# Interface mutations in a minibinder against a PilT domain protein

The binder covers a largely helical surface of a bacterial PilT protein domain protein, where leucine, phenylalanine and alanine side chains lie among polar and acidic residues.

Target sequence: MSEERLRFVVDASVGIKLFVDEPLSDRAHALFARLTEDPPAEFYVPDLFYIECANILLKYMRRFGRSLKDSQADLVDLNTLALKPVSTADLMQAALLLASEKNLTAYDACYAVLAQQLNIPLITADEPMAKAVDWAVWLGDFDWFLL

Starting minibinder, 78 residues: VDFREFSSSLLARIVQPHFRYVMKELGLSDEEIDELLDEFIARMEERYGDDPDFTAEDFARELYKYLKRVAREVAAAQ

Here is the predicted structure of the unmutated complex.
Amino acid sequence: MSEERLRFVVDASVGIKLFVDEPLSDRAHALFARLTEDPPAEFYVPDLFYIECANILLKYMRRFGRSLKDSQADLVDLNTLALKPVSTADLMQAALLLASEKNLTAYDACYAVLAQQLNIPLITADEPMAKAVDWAVWLGDFDWFLL
Amino acid sequence: VDFREFSSSLLARIVQPHFRYVMKELGLSDEEIDELLDEFIARMEERYGDDPDFTAEDFARELYKYLKRVAREVAAAQ
Repeated sequence: MSEERLRFVVDASVGIKLFVDEPLSDRAHALFARLTEDPPAEFYVPDLFYIECANILLKYMRRFGRSLKDSQADLVDLNTLALKPVSTADLMQAALLLASEKNLTAYDACYAVLAQQLNIPLITADEPMAKAVDWAVWLGDFDWFLL
Repeated sequence: VDFREFSSSLLARIVQPHFRYVMKELGLSDEEIDELLDEFIARMEERYGDDPDFTAEDFARELYKYLKRVAREVAAAQ
């Protein structure tokens, strides 16, 4: 029988590594390759995830000269992934509370509360986030190859 | 089915670098890895080349299965 299905929340710091060559891109590839398992891994995101990825690409355009055409193609590709978006309207009350308690933005807290409500880990490439939230796991610490 | 297009799909572009990473960690050269990937492509073309229902997602799933099988075999030989 197949092992139990992997379920995670991922944030934009992880998702962007599929399109830009950054530290831990190899770990992001290993993580997202689990979408091709049987049964596939399930990755949940607050719906703001997509606009955060677009904003990161915009920063790459402005700072490193990444083309608009390539960035638009990345977003088309991102939409082909079978991610599970959750409305931020459903998260906003808990996100506000957690953000106030942990000195996080509401944006960052959305990811953490989604993971908390689903009782699954948040995978993040942002070390401050991983240290601030007990159920957050730093992308570099996760061993994705172990099946 | 155009396997060149499937190789450029996002899922394949996720799994292929992961495949290479795992095989390198197991001690294979880039040349050996290229041969394994060529063999995989040839098998997919032979088996699914005329299958109109075979998708880029199916291609990526098959590549991940192949990764796990080869990794298991290589690790067992060490």

All structures and binding outcomes here come from computation, not measurement.

Binder helix 2 supplies most of the starting interface. Its L10 and L11 meet target L81, R13 forms a salt bridge with target D77, and I14, V15 and H18 surround target A33. Helix 4 adds R61 and Y64 beside target T36. Each candidate is built on and compared with the template, the best design so far.

## The middle of helix 2 and adjoining helix 4

I14→L with V15→M is predicted to be damaging. In the template, I14 nestles against target L18, H29, F32 and A33, and V15 against A33 and T36. The candidate cannot be placed reliably on the target. Both replacements are hydrophobic, so shape may matter here.

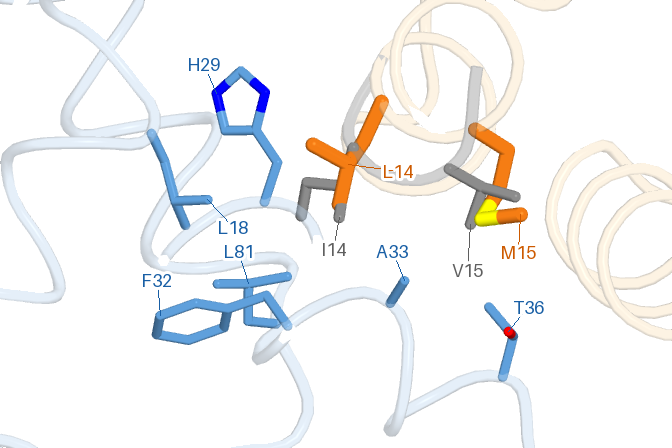
I14→L and V15→M near target F32, A33 and T36, with old side chains gray, new ones orange and target residues blue. Only one of the repeated predictions is pictured each time, with dashes for its possible hydrogen bonds; only those that persist from model to model count as bonds in the text.

R61→W with Y64→F gives a large predicted loss. Both original residues touch target T36, and Y64 also hydrogen-bonds to target R34. No dependable complex emerges, leaving the bulky tryptophan, the lost charge and the missing hydroxyl as possible causes.

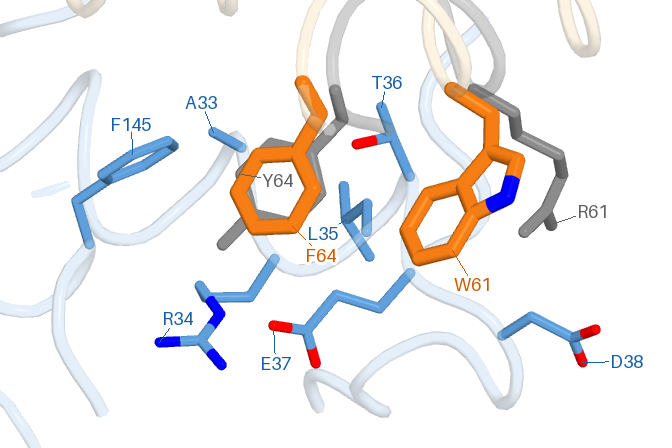
R61→W and Y64→F beside target R34, T36 and E37.

A predicted loss follows I14→V with Y21→R. Valine shortens a central hydrophobic side chain, while arginine replaces the ring resting on target D26. Either could loosen packing, but the new contacts are uncertain.

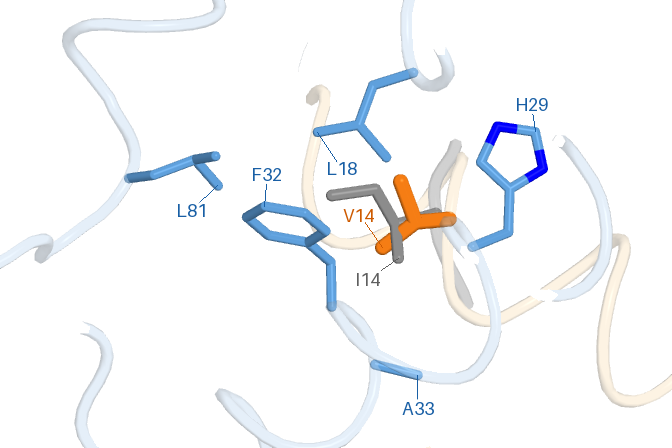
I14→V among target L18, H29, F32 and A33.

V22→T with A60→I is also predicted to be damaging. V22 lies against target F145, and A60 only grazes target T36. Without a reliable pose, added polarity beside the ring and crowding near T36 remain conjectures.

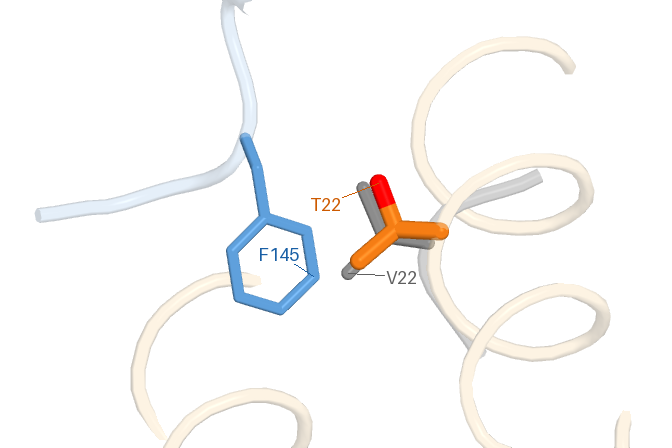
V22→T beside target F145.

## Around binder positions 10 and 18

Combining L10→Q and R61→N produces a predicted loss. L10 contacts target F19, D77 and L81, a mostly nonpolar patch that may suit an amide poorly. Asparagine might also fall short of target T36, although the candidate's placement is unresolved.

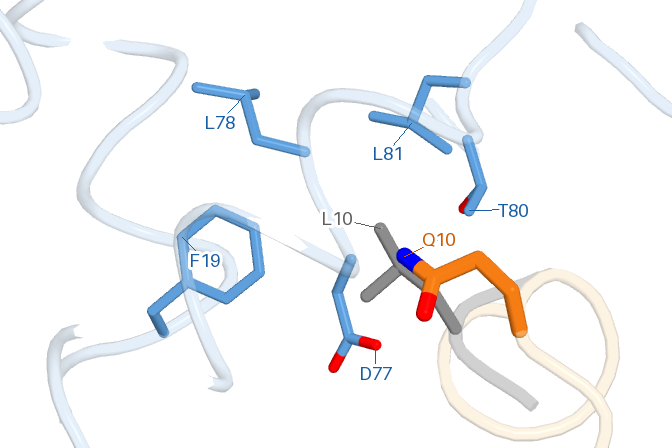
L10→Q near target F19, D77 and L81.

For H18→I with R61→N, the predicted loss is large. H18 rests on target H29, A30 and A33, and no trustworthy model shows where isoleucine goes. Since the preceding candidate shares R61→N, H18→I appears costlier than L10→Q in that background.

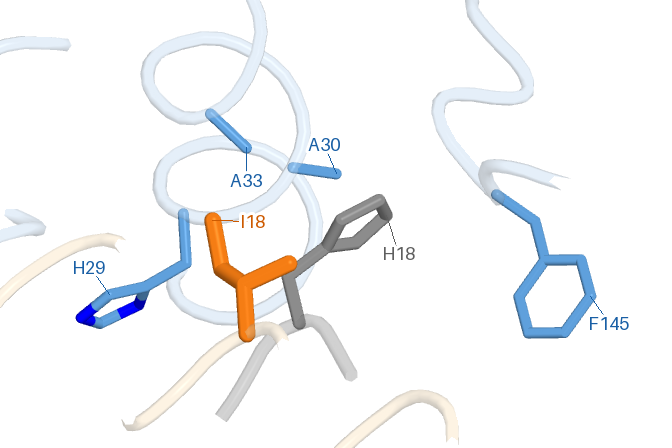
H18→I near target H29, A30 and A33.

L10→D with H18→Y is predicted to be damaging. Aspartate would bring a negative charge beside target D77, and tyrosine a larger ring against target A30 and A33. Repulsion and crowding are plausible, but the bound arrangement is uncertain.

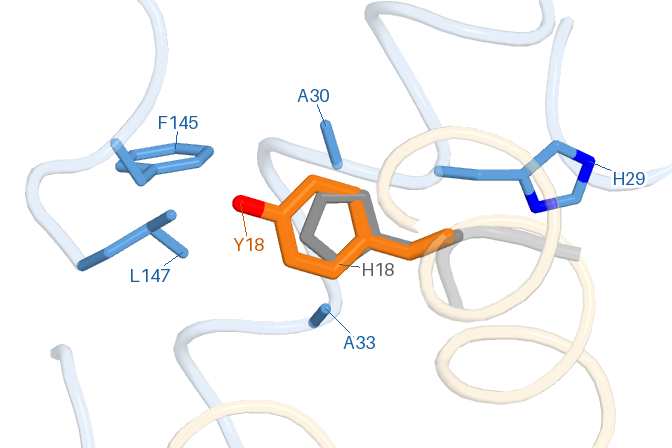
H18→Y near target H29, A30, A33 and F145.

H18→N with R43→E likewise yields a predicted loss. R43, on helix 3, has no persistent target contact, which points tentatively to the missing histidine ring. The complex is too poorly defined to confirm this.

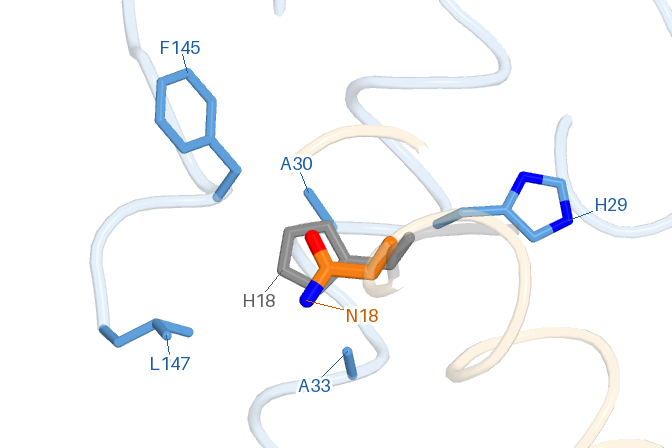
H18→N beside target H29, A30 and A33.

## Around target A33 and T36

A60→H with Y64→L is predicted to be severely damaging. The pair enlarges a small residue beside target T36 and removes the ring spanning target A33, T36 and E37. Either could disturb helix 4 packing, though no reliable pose distinguishes them.

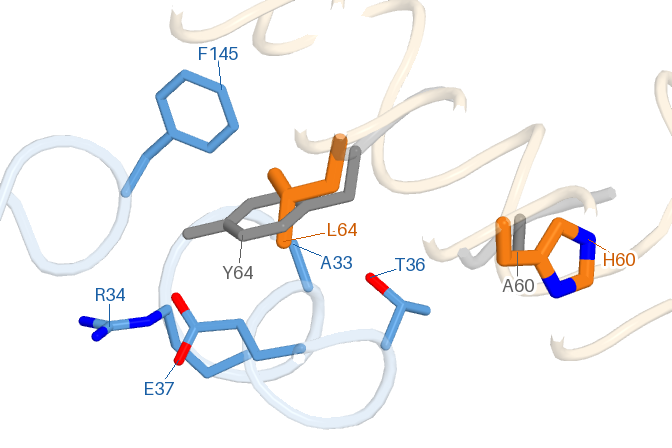
A60→H and Y64→L near target A33, T36 and E37.

V15→L with L67→Q brings a predicted loss. Leucine may fit less well than valine against target A33 and T36, while glutamine replaces a hydrophobic helix 4 residue that only brushes target F145. Their new contacts cannot be assigned.

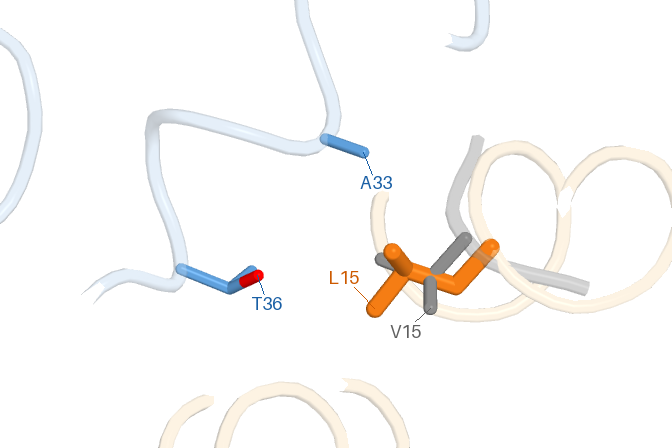
V15→L beside target A33 and T36.

Y21→H with Y64→F is predicted to be tolerated, with essentially no change. H21 only skims target D26 and F145. F64 loses the hydrogen bond but still lies against target A33, R34, T36 and E37. The hydroxyl thus seems dispensable, implicating R61→W in the earlier loss alongside Y64→F. The starting design remains the template.

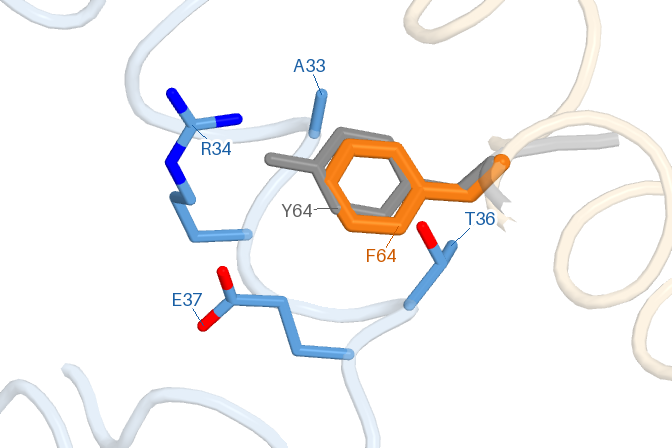
Y64→F beside target A33, R34, T36 and E37.

A large predicted loss accompanies I14→N with V15→E. The original residues cover the nonpolar center around target F32 and A33. Burying an amide and a carboxylate there is probably costly, because both must shed water, although the candidate has no dependable pose.

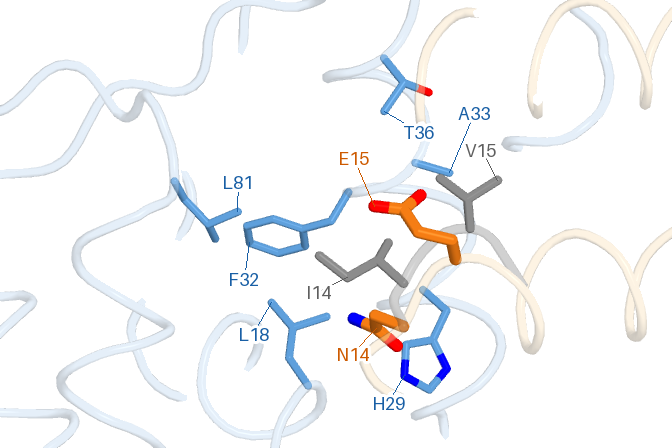
I14→N and V15→E, laid onto the template's pose, near target F32, A33 and T36.

## The flanks of the helix 2 contact face

L10→M with L11→S is predicted to be neutral and is not retained. M10 keeps target L81 and trades F19 and D77 for L35, while S11 loses steady contact. Binder I14 and V15 lose target H29 and A33, respectively. Binder R13 may compensate by reaching target F19 and forming a salt bridge with D74, despite approaching the target's positively charged R66.

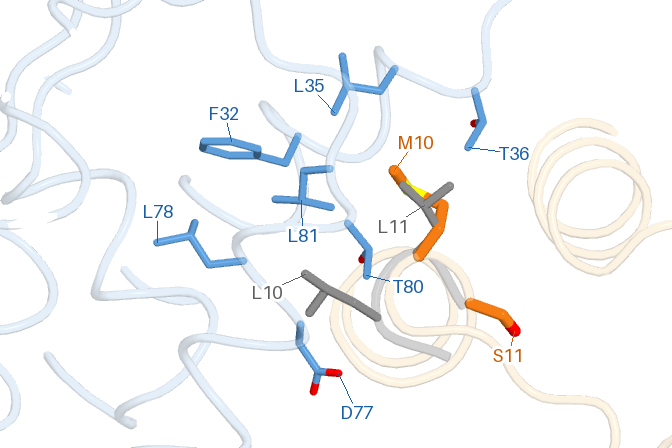
L10→M and L11→S near target L35, D77 and L81.

L10→F with Y21→F is predicted to be advantageous, and this candidate becomes the template. F10 keeps target F19, D77 and L81 and adds L18. F21 keeps target D26 and adds W144. Broader hydrophobic packing at both sites could explain the gain, but neither mutation is tested alone.

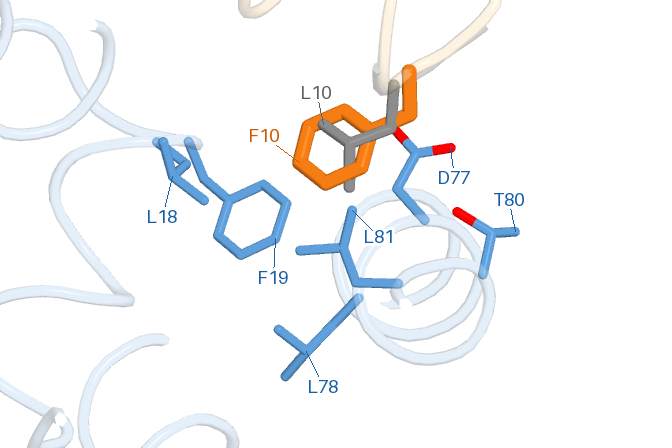
L10→F among target L18, F19, D77 and L81.

F10→I with P17→N gives a predicted gain, and both are carried forward. I10 loses target L18 and F19, and binder V22 loses target F145. N17, however, preserves proline's contact with target H29 and adds a hydrogen bond to it. That bond, perhaps helped by removing a proline from the helix, may outweigh the lost packing.

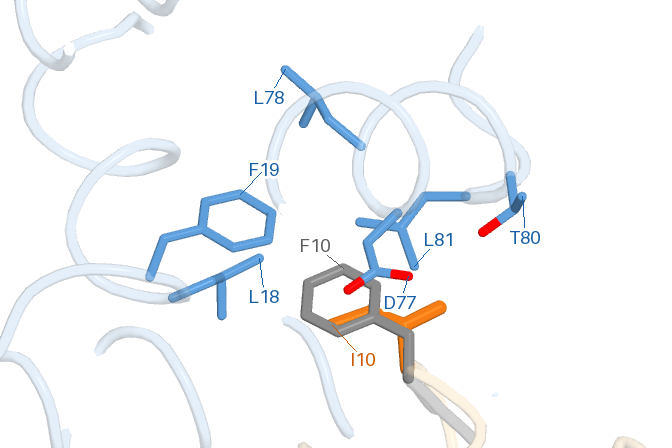
F10→I among target L18, F19, D77 and L81.

L11→G with F21→R is predicted to be strongly damaging. In this template, L11 contacts target L35 and T36, whereas glycine scarcely reaches T36 and may destabilize the helix. R21 keeps target D26 but loses W144, as does binder E25. Binder R61 and Y64 also lose target T36. A new contact between binder I10 and target T80 apparently cannot offset this, and the template stands.

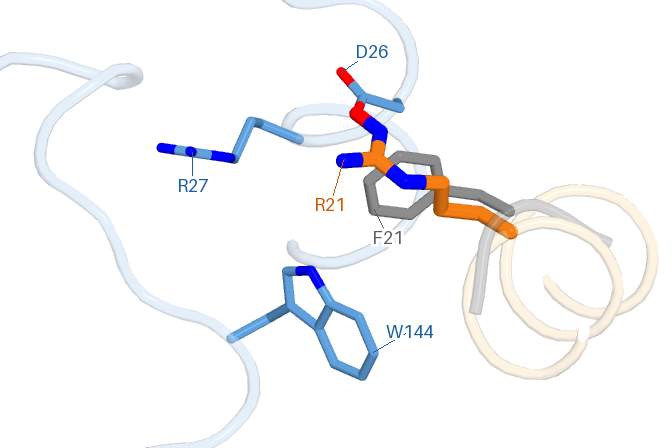
F21→R near target D26, R27 and W144.

I10→F with R43→E delivers a predicted gain and becomes the template. The restored ring recovers target L18 and F19, although binder Y64 loses a hydrogen bond to target E37. Position 43 has no steady target contact before or after, so F10 is the likelier cause, but an indirect effect of the charge reversal remains possible.

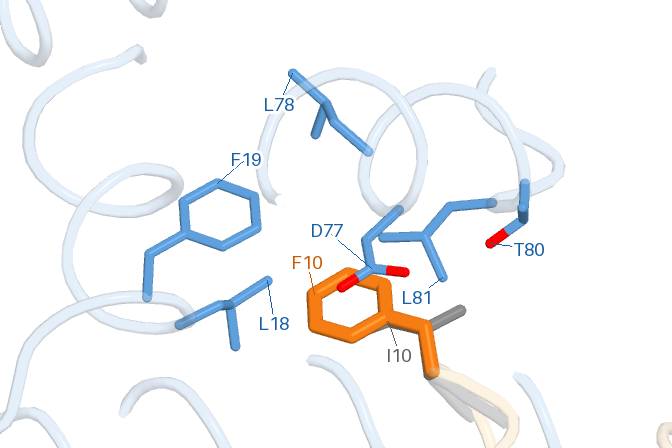
I10→F among target L18, F19, D77 and L81.

## The complete interface

The best design carries L10→F, P17→N, Y21→F and R43→E. It shows a large predicted gain over the start, and its interface is modelled with confidence.

Final sequence: VDFREFSSSFLARIVQNHFRFVMKELGLSDEEIDELLDEFIAEMEERYGDDPDFTAEDFARELYKYLKRVAREVAAAQ

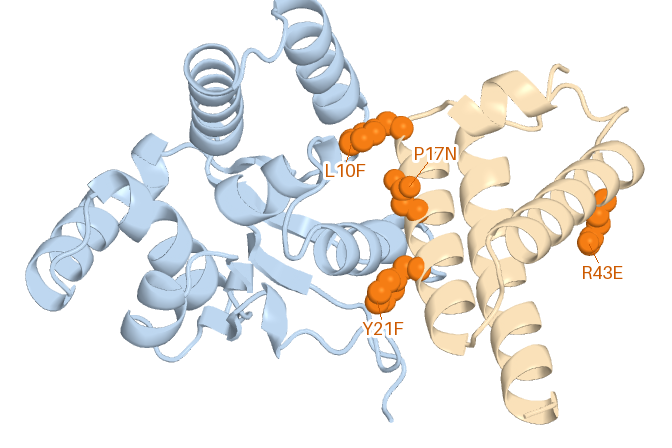
The final complex, with the target pale blue, the binder pale orange and side chains that differ from the start as orange spheres.

The predictions favor a mostly hydrophobic helix 2 face with an aromatic ring on each flank: F10 against target L18, F19 and L81, and F21 against target D26 and W144. Between them, they favor keeping I14, V15 and H18 around target A33, since every candidate altering these shows a predicted loss, though always with two mutations at once. Nonpolar L11 and V22 extend this face.

The favored design's polar contacts have specific partners, with R13 pairing with target D77 and N17 hydrogen-bonding to target H29. On helix 4, the predictions support R61 beside target T36 and an aromatic ring at position 64, whose hydroxyl appears optional. They disfavor combinations that put polar or acidic residues at binder positions 10, 14 or 15, glycine at 11, arginine at 21, bulky residues at 60, or tryptophan at 61.